The starting design is a 115-residue nanobody, modelled against a thioesterase from Microbulbifer.

Target sequence: MSEAPRNLLHQETLAVRWGDMDAFGHINNATYFTYFEQCRCSWLASIYSSGALSSNQGGGPVLLNASANFHLPLVFPASITVSMYGGIPGRSSFNSYYEIRDKDNTDKLYTTGEAKIVWVGQQAGKSMPIPDDIRALLPTA

Starting nanobody: QVQLVESGGGLVQAGGSLRLSCAASGFTVEEHIMYWYRQAPGKEREWVAAIAPYPGSAEYADSVKGRFTISRDNAKNTVYLQMNSLKPEDTAVYYCYVSVNGRYWGQGTQVTVSA

The predicted pose of the binder on its target:
């Protein structure tokens, strides 16, 4: 079975930090979500003209959930590449997908992850449609 | 200022080949994900291919995988889309895209594949 379509949205390279490791000597599982978040925020900054997360257009993206599969332990020191993908959007949401690979050996896949992203308006708890110019970057059904 | 200029489109018979070019200015293509999208008449714009800045890996939509190849020439600051085994379903305006402190599209180049 083929996987659902997804588009590469962003890629970010970073060096892991000594302080990211847990007492067992590997990058803490929770820390991987901060790598996903950094890549996601860098993507958002790249698509807005302000160079940072731009002003709220009456709303913005929020994370609904996130999960990860840990394939290989990651240990300081290392440089990694985080790749973010977007899936077919609904009205207000899309699934994002993440891969964390070794920068110098791309066959070395440390972690895969996913997170559902929902556009939420200025009123708390109300979703809004994904902006058309963002939707245009995502795959079609 | 960021600009993208596509060229290389045209009319070709099914089974033929074309190479599209996207000349970029105002940023360095090597440092950003560069994309090709296409839009057929009356349809939504769809992603075709992307090339990542490191290590230069390429990704493709399922509909073009094995037939199209994205590449770049960093010295010329140019991205290419080599399109082989063209089908009538590939008929569309093809666009180059980048996000570099904003979203930027080229003007597009028409590709028409006759049966």
């Amino acid at each position: 079975m083929s996987e659902a379509p997804r588009n590469l949205l962003h890629q970010e390279t970073l060096a892991v930090r000594w302080g990211d490791m847990d007492a067992f000597g590997h990058i803490n599982n929770a820390t991987y979500f901060t790598y996903f978040e950094q890549c996601r925020c860098s993507w958002l900054a790249s698509i807005y003209s302000s160079g940072a997360l731009s002003s709220n257009q009456g709303g913005g993206p929020v994370l609904l959930n996130a999960s990860a599969n840990f394939h290989l332990p990651l240990v300081f020191p290392a440089s990694i590449t985080v790749s973010m993908y977007g899936g077919i959007p609904g009205r207000s949401s899309f699934n994002s997908y993440y891969e964390i690979r070794d920068k110098d050996n791309t066959d070395k896949l440390y972690t895969t992850g996913e997170a559902k992203i929902v556009w939420v308006g200025q009123q708390a708890g109300k979703s809004m449609p994904i902006p058309d110019d963002i939707r245009a970057l995502l795959p079609t059904a | 200022q960021v600009q993208l200029v596509e060229s290389g489109g045209g009319l070709v018979q099914a089974g033929g080949s074309l190479r599209l070019s996207c000349a970029a200015s105002g940023f360095t293509v090597e440092e950003h994900i560069m994309y090709w999208y296409r839009q057929a008449p009356g349809k939504e714009r769809e992603w075709v291919a992307a090339i990542a800045p490191y290590p230069g890996s390429a990704e493709y939509a399922d509909s073009v995988k094995g037939r199209f190849t994205i590449s770049r020439d960093n010295a010329k600051n140019t991205v290419y889309l080599q399109m082989n085994s063209l089908k009538p379903e590939d008929t569309a305006v093809y666009y180059c895209y980048v996000s570099v402190n904003g979203r930027y599209w080229g003007q597009g180049t028409q590709v028409t594949v006759s049966a």

Numbering runs sequentially along each chain, rather than by an antibody scheme. The nanobody's CDR3 lies along target residues S46 to S49, and its R103 forms a salt bridge with target D133. Framework Y37 and W105 join CDR3's Y97 around target L137. CDR1 meets the target strand at L8 to H10, while E59 in CDR2 hydrogen-bonds to target Y85.

However plausible they look, all structures and binding effects here are predicted, not measured. Each step edits the incumbent, the best nanobody so far, and is compared with it.

What does V100→N/N101→R do in CDR3? It ranks better and becomes the incumbent. V100 only grazed target S46, whereas N100 makes a backbone-to-backbone hydrogen bond with it. R101 keeps its predecessor's backbone bond to S46 but loses the packing against target S49. Firmer backbone pairing may explain the gain, though neither edit can be credited alone.

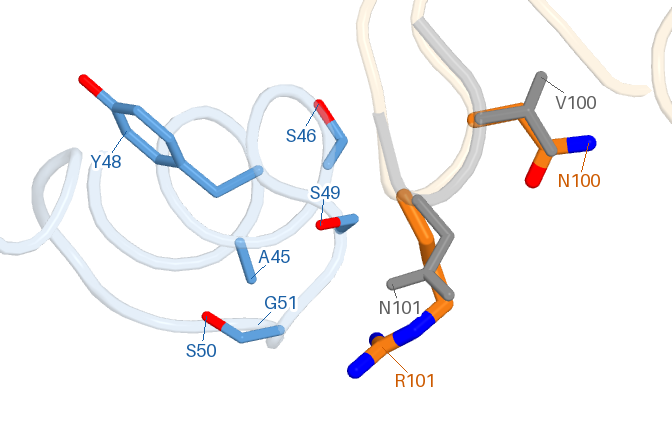
V100→N/N101→R beside target S46, Y48 and S49, with old side chains gray, new ones orange and target residues blue. Only one of the repeated predictions is pictured each time, with dashes for its possible hydrogen bonds; the text counts only contacts that most of the models share.

How does A52→V fare in CDR2? The modelled interaction gets stronger, and the edit is kept. Alanine hardly reached target L8 and Q11. Valine rests against Q11, as does the nanobody's I33 now, suggesting that the extra methyl groups fill a small gap.

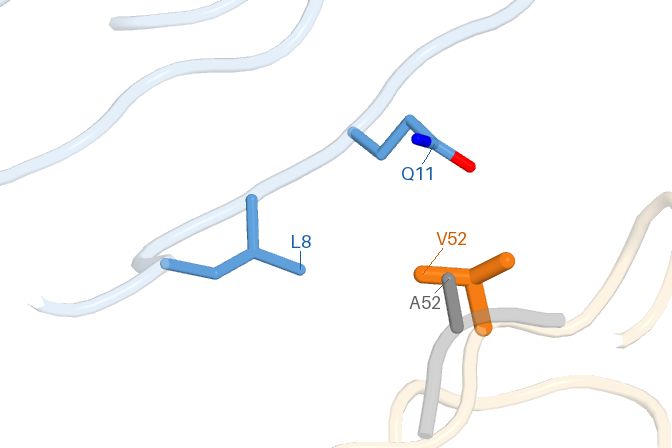
A52→V with target L8 and Q11.

What follows from Y54→D/E59→V/R103→M? The variant ranks far worse and cannot be placed reliably. In the incumbent, Y54 lies against target K103 and hydrogen-bonds to D104, E59 bonds to target Y85, and R103 pairs with target D133. Three polar attachments are altered together, so the cause cannot be assigned.

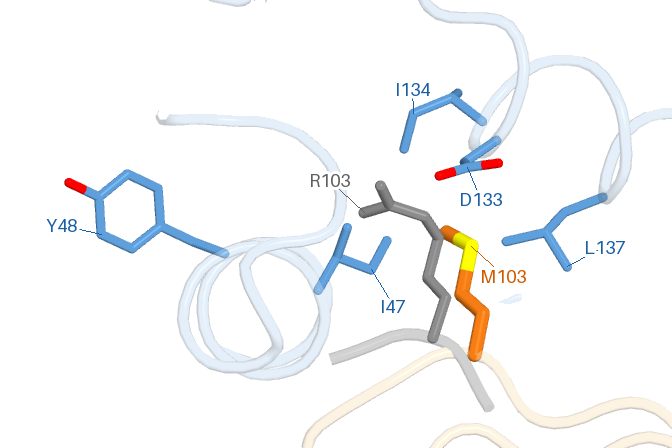
R103→M with target I47, D133 and I134.

What about E59→V alone? It is predicted to be strongly deleterious. Valine cannot replace glutamate's hydrogen bond to target Y85, and the nanobody adopts a different pose, with V59 just brushing target N7, A136 and L137. That bond may help orient this incumbent.

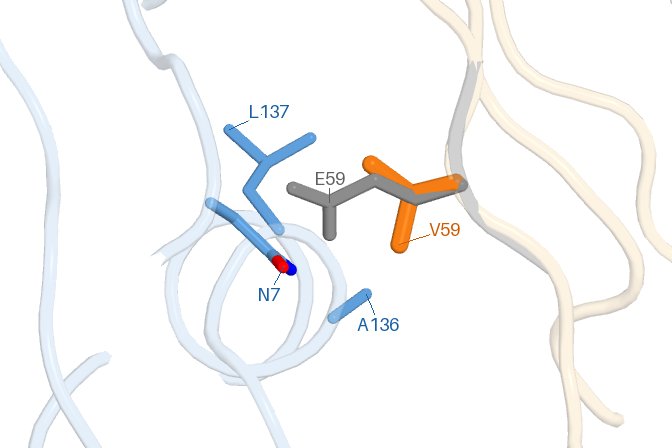
E59→V near target N7, A136 and L137, with the old binder laid onto the new pose.

Where does Y35→G/E59→R/S99→Y land? It is far inferior by the score, with no dependable pose. Glycine removes the CDR1 side chain that bonded to the backbone of target L8 and L9. Arginine reverses the charge beside target Y85, and a large ring replaces the serine bonded to target S46. Any of these could be responsible.

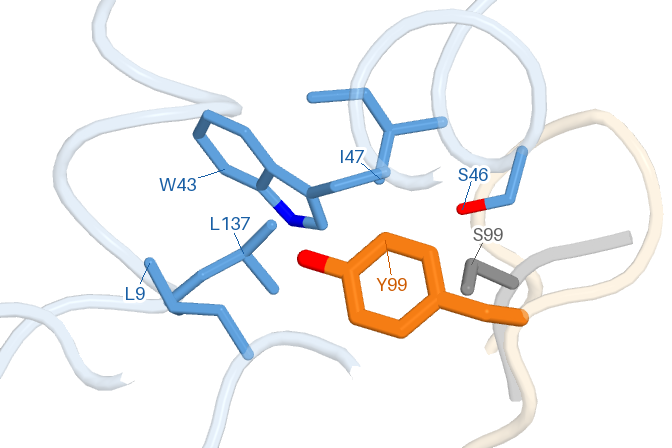
S99→Y near target W43, S46 and I47, with the variant laid onto the earlier pose.

What happens with Y54→D by itself? It ranks worse. Tyrosine's contacts with target K103 and D104 vanish, and aspartate finds no lasting partner, although the nanobody's R101 gains a hydrogen bond to target S50. A negative charge may be unwelcome so near target D104.

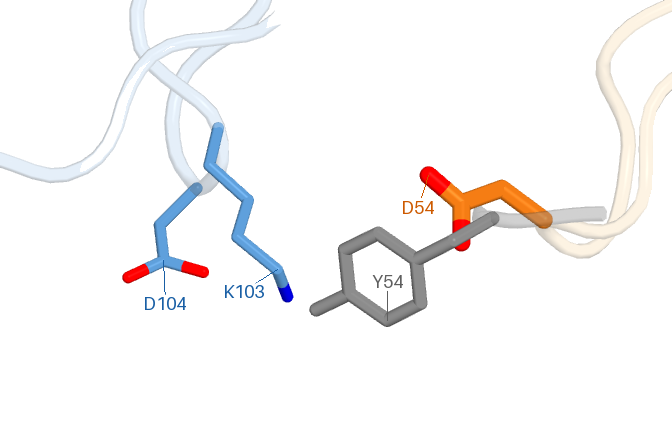
Y54→D with target K103 and D104.

How does P53→V/E59→V/R103→M compare? It is predicted to be beneficial, and all three edits are carried forward. CDR2 position 53 has no steady target contact before or after. V59 only skims target L8 and Y85. M103 gives up the salt bridge, the bond to target I47's backbone and the contact with I134, but still lies against I47 and D133.

Framework W47 gains contact with target L8, while the nanobody's I33 and Y35 lose theirs. These contacts do not readily explain the improvement. E59→V was very costly alone, so its effect appears to depend on the accompanying edits.

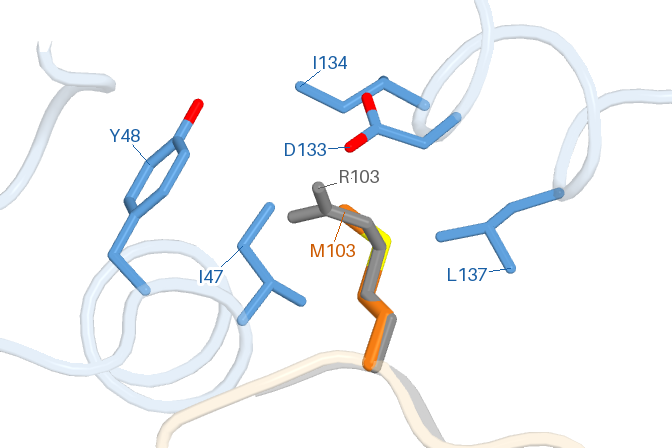
R103→M with target I47, Y48 and D133.

What is the effect of Y97→F/N100→R/G102→M in CDR3? The modelled interaction gets much weaker. F97 still meets target L137, and R100 keeps the backbone bond to target S46. M102, however, loses glycine's backbone bond to S46, and the nanobody's S99 no longer nestles against that residue. The loop may need glycine's flexibility, though that edit is not isolated.

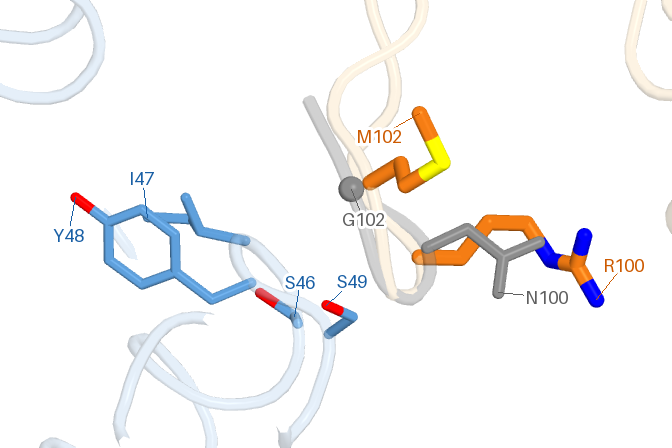
N100→R/G102→M along target S46 to S49.

How does I33→V/A50→F/V59→I turn out? It ranks far worse, and its placement is uncertain. Valine shortens the CDR1 side chain that lay against target H10 and Q11. The two CDR2 edits add bulk where there was only light contact with target L8. Crowding is plausible, since light contact need not mean spare room.

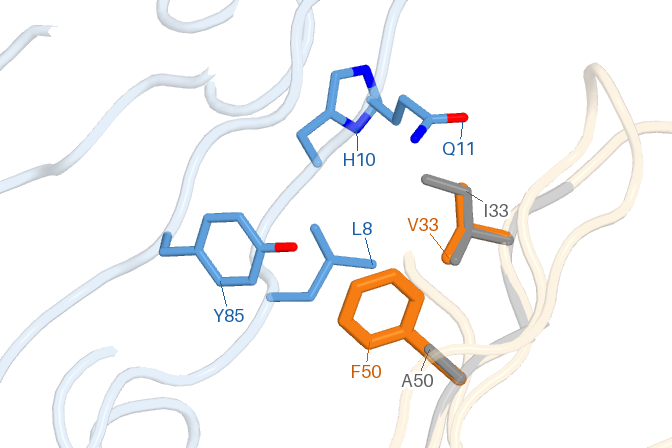
I33→V/A50→F near target L8, H10 and Q11, with the variant laid onto the earlier pose.

What does M103→Y bring? This single edit is predicted to be highly deleterious and leaves no trustworthy pose. Methionine, like the original arginine, offers a long, flexible chain to target I47 and D133. A broad, rigid ring probably fits that space poorly.

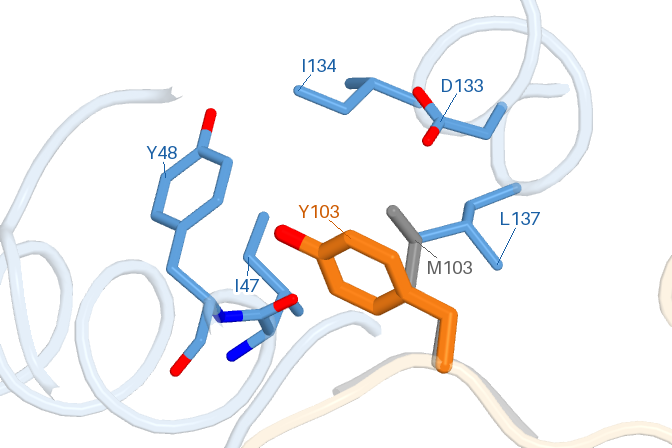
M103→Y near target I47 and D133, with the variant laid onto the earlier pose.

How does S99→K/R101→M rank? It ranks far worse. The pose changes, and K99 trades serine's hydrogen bond to target S46 for a salt bridge with target D133 and packing against I47, Y48 and I134. M101 has no persistent contact, so its backbone bond to S46 is gone too. The new salt bridge seems a poor exchange for the original loop pairing.

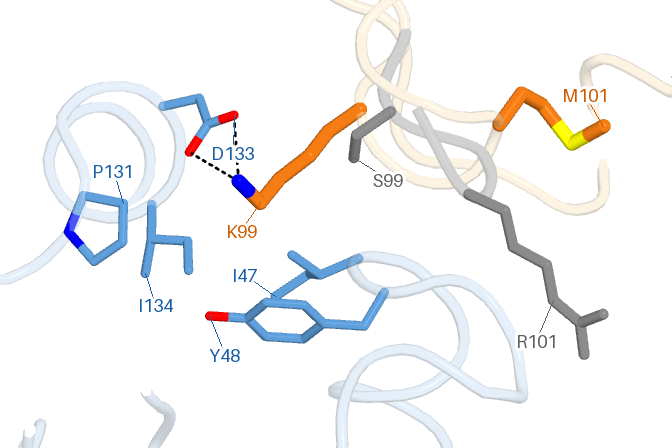
S99→K/R101→M near target I47, Y48 and D133, with the old binder laid onto the new pose.

What comes of E30→R/R101→K/M103→Q? The result is much inferior by the score, and no pose is convincing. E30 in CDR1 had no stable target contact, and R101 bonded to target S46 through its backbone, which lysine could also do. Glutamine puts a polar amide beside hydrophobic target I47, a possible but unproven cause.

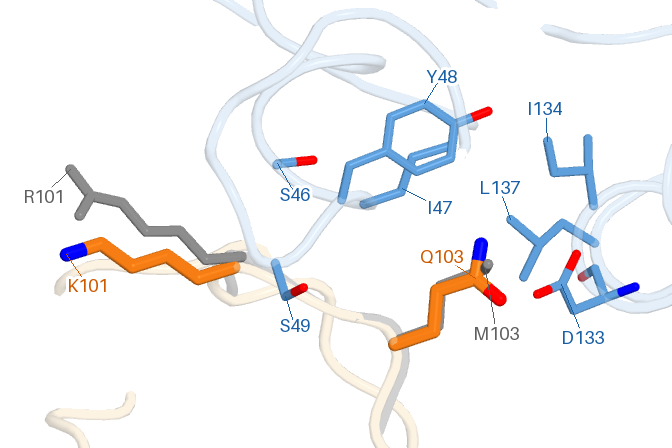
R101→K/M103→Q near target S46, I47 and D133, with the variant laid onto the earlier pose.

What does Y54→S change? It is predicted to be neutral, and the incumbent stays. Serine loses the contacts with target K103 and D104, so they appear dispensable here. The earlier aspartate penalty may therefore reflect charge rather than the missing ring, although that step used a different incumbent.

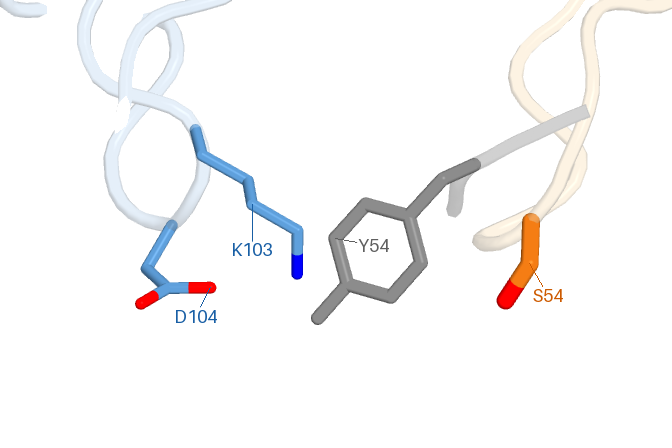
Y54→S with target K103 and D104.

How does V52→N/S99→N/N100→K perform? It ranks far lower and has no reliable placement. A polar amide replaces the valine against target Q11, while two CDR3 residues bonded to target S46 grow larger. Both patches are altered at once, so their contributions cannot be separated.

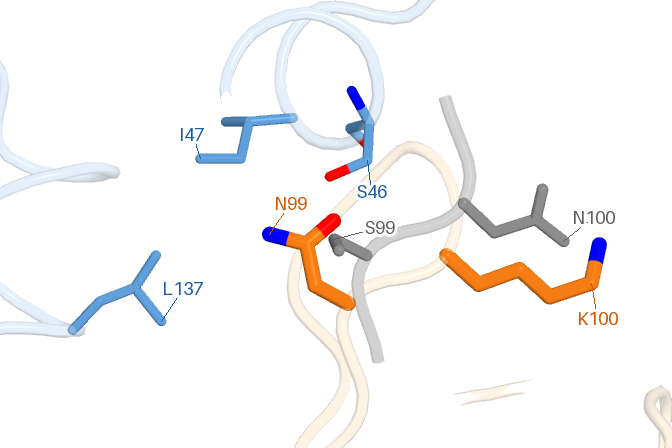
S99→N/N100→K with target S46 and I47.

What happens with A50→Q/M103→A? The modelled interaction weakens sharply, and the pose becomes uncertain. Glutamine adds polar bulk near target L8, and alanine removes most of the chain that covered target I47 and D133. Overfilling one spot or emptying the other could account for it.

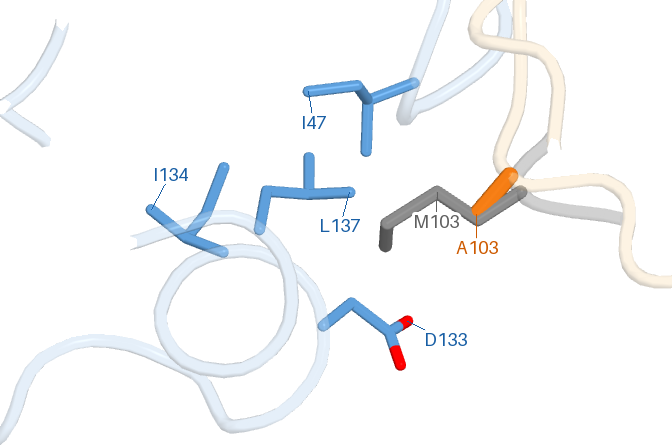
M103→A with target I47, D133 and I134.

What about S99→N alone? It ranks far worse, without a credible pose. Serine hydrogen-bonds to target S46 while sitting close against S46 and I47. Asparagine can also form hydrogen bonds, but it is larger, and every replacement tried here adds size. The site probably has room only for a small residue.

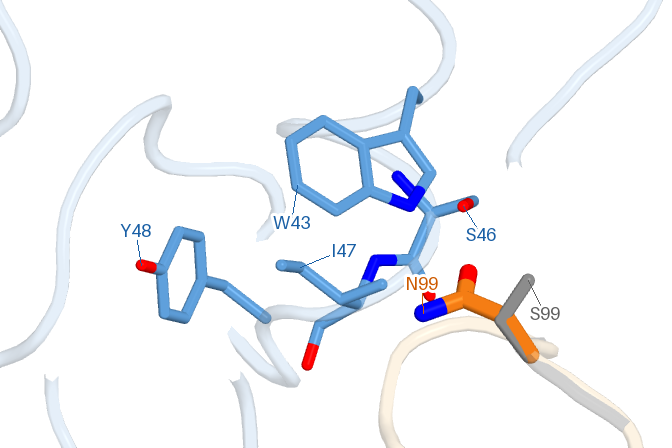
S99→N near target W43, S46 and I47, with the variant laid onto the earlier pose.

Where does V52→L fall? It is markedly inferior by the score. The pose shifts, and leucine holds no steady contact where valine rested on target Q11. Since valine also outranked alanine, this spot seems to suit a compact, branched side chain of intermediate size.

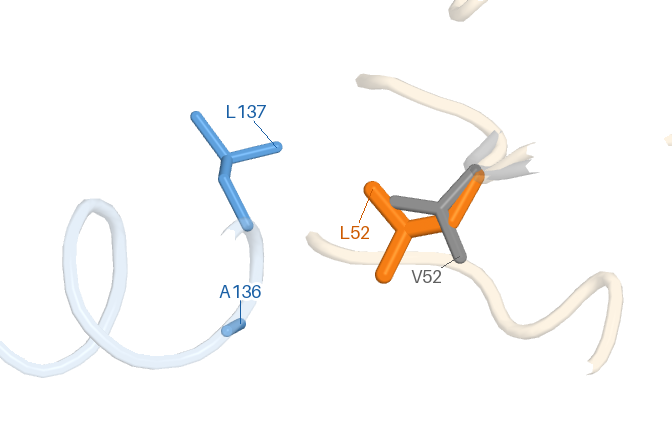
V52→L with target A136 and L137, the old binder laid onto the new pose.

What does V59→G/G102→A do? It is predicted to be strongly deleterious, and the nanobody cannot be positioned with confidence. Glycine removes the light contact with target L8 and Y85, while alanine adds a methyl group where CDR3's backbone bonds to target S46. This again fits a need for glycine at 102, but does not isolate it.

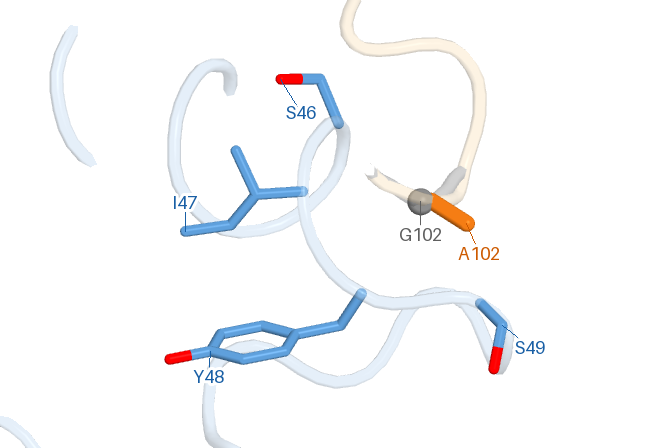
G102→A along target S46 to S49, with the variant laid onto the earlier pose.

The best design overall carries A52→V/P53→V/E59→V/V100→N/N101→R/R103→M. It ranks far better than the start, and its interface is predicted with confidence.

Final nanobody: QVQLVESGGGLVQAGGSLRLSCAASGFTVEEHIMYWYRQAPGKEREWVAAIVVYPGSAVYADSVKGRFTISRDNAKNTVYLQMNSLKPEDTAVYYCYVSNRGMYWGQGTQVTVSA

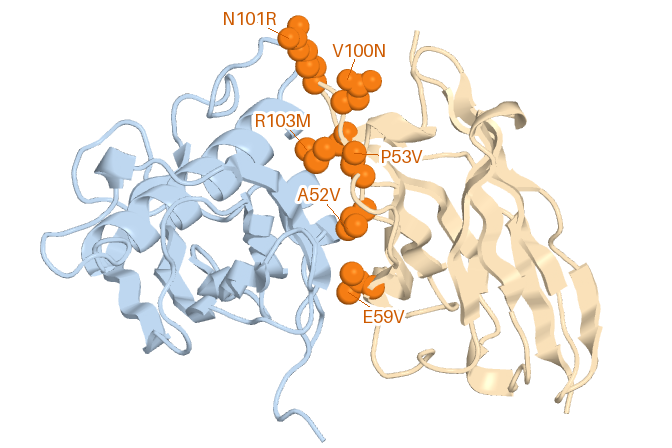
The final complex, with the target pale blue, the binder pale orange and side chains that differ from the start as orange spheres.

The predictions favor a binder whose CDR3 pairs closely with target S46, using a small serine at 99 and the backbone of positions 100 to 102, probably with glycine at 102. They favor a long, flexible side chain such as methionine at 103 against target I47 and D133, where a salt bridge is not essential, and valine at 52 against target Q11. The best model also keeps the nanobody's aromatic Y37, Y97 and W105 around target L137, and its I33, Y35 and W47 along the target strand from N7 to Q11, though none was edited alone.

The predictions argue against enlarging binder position 99, or placing tyrosine at 103, leucine at 52 or aspartate at 54. Added bulk at 50 is also suspect, although it was tried only alongside other edits. Valine at 59 is favored only together with the edits at 53 and 103.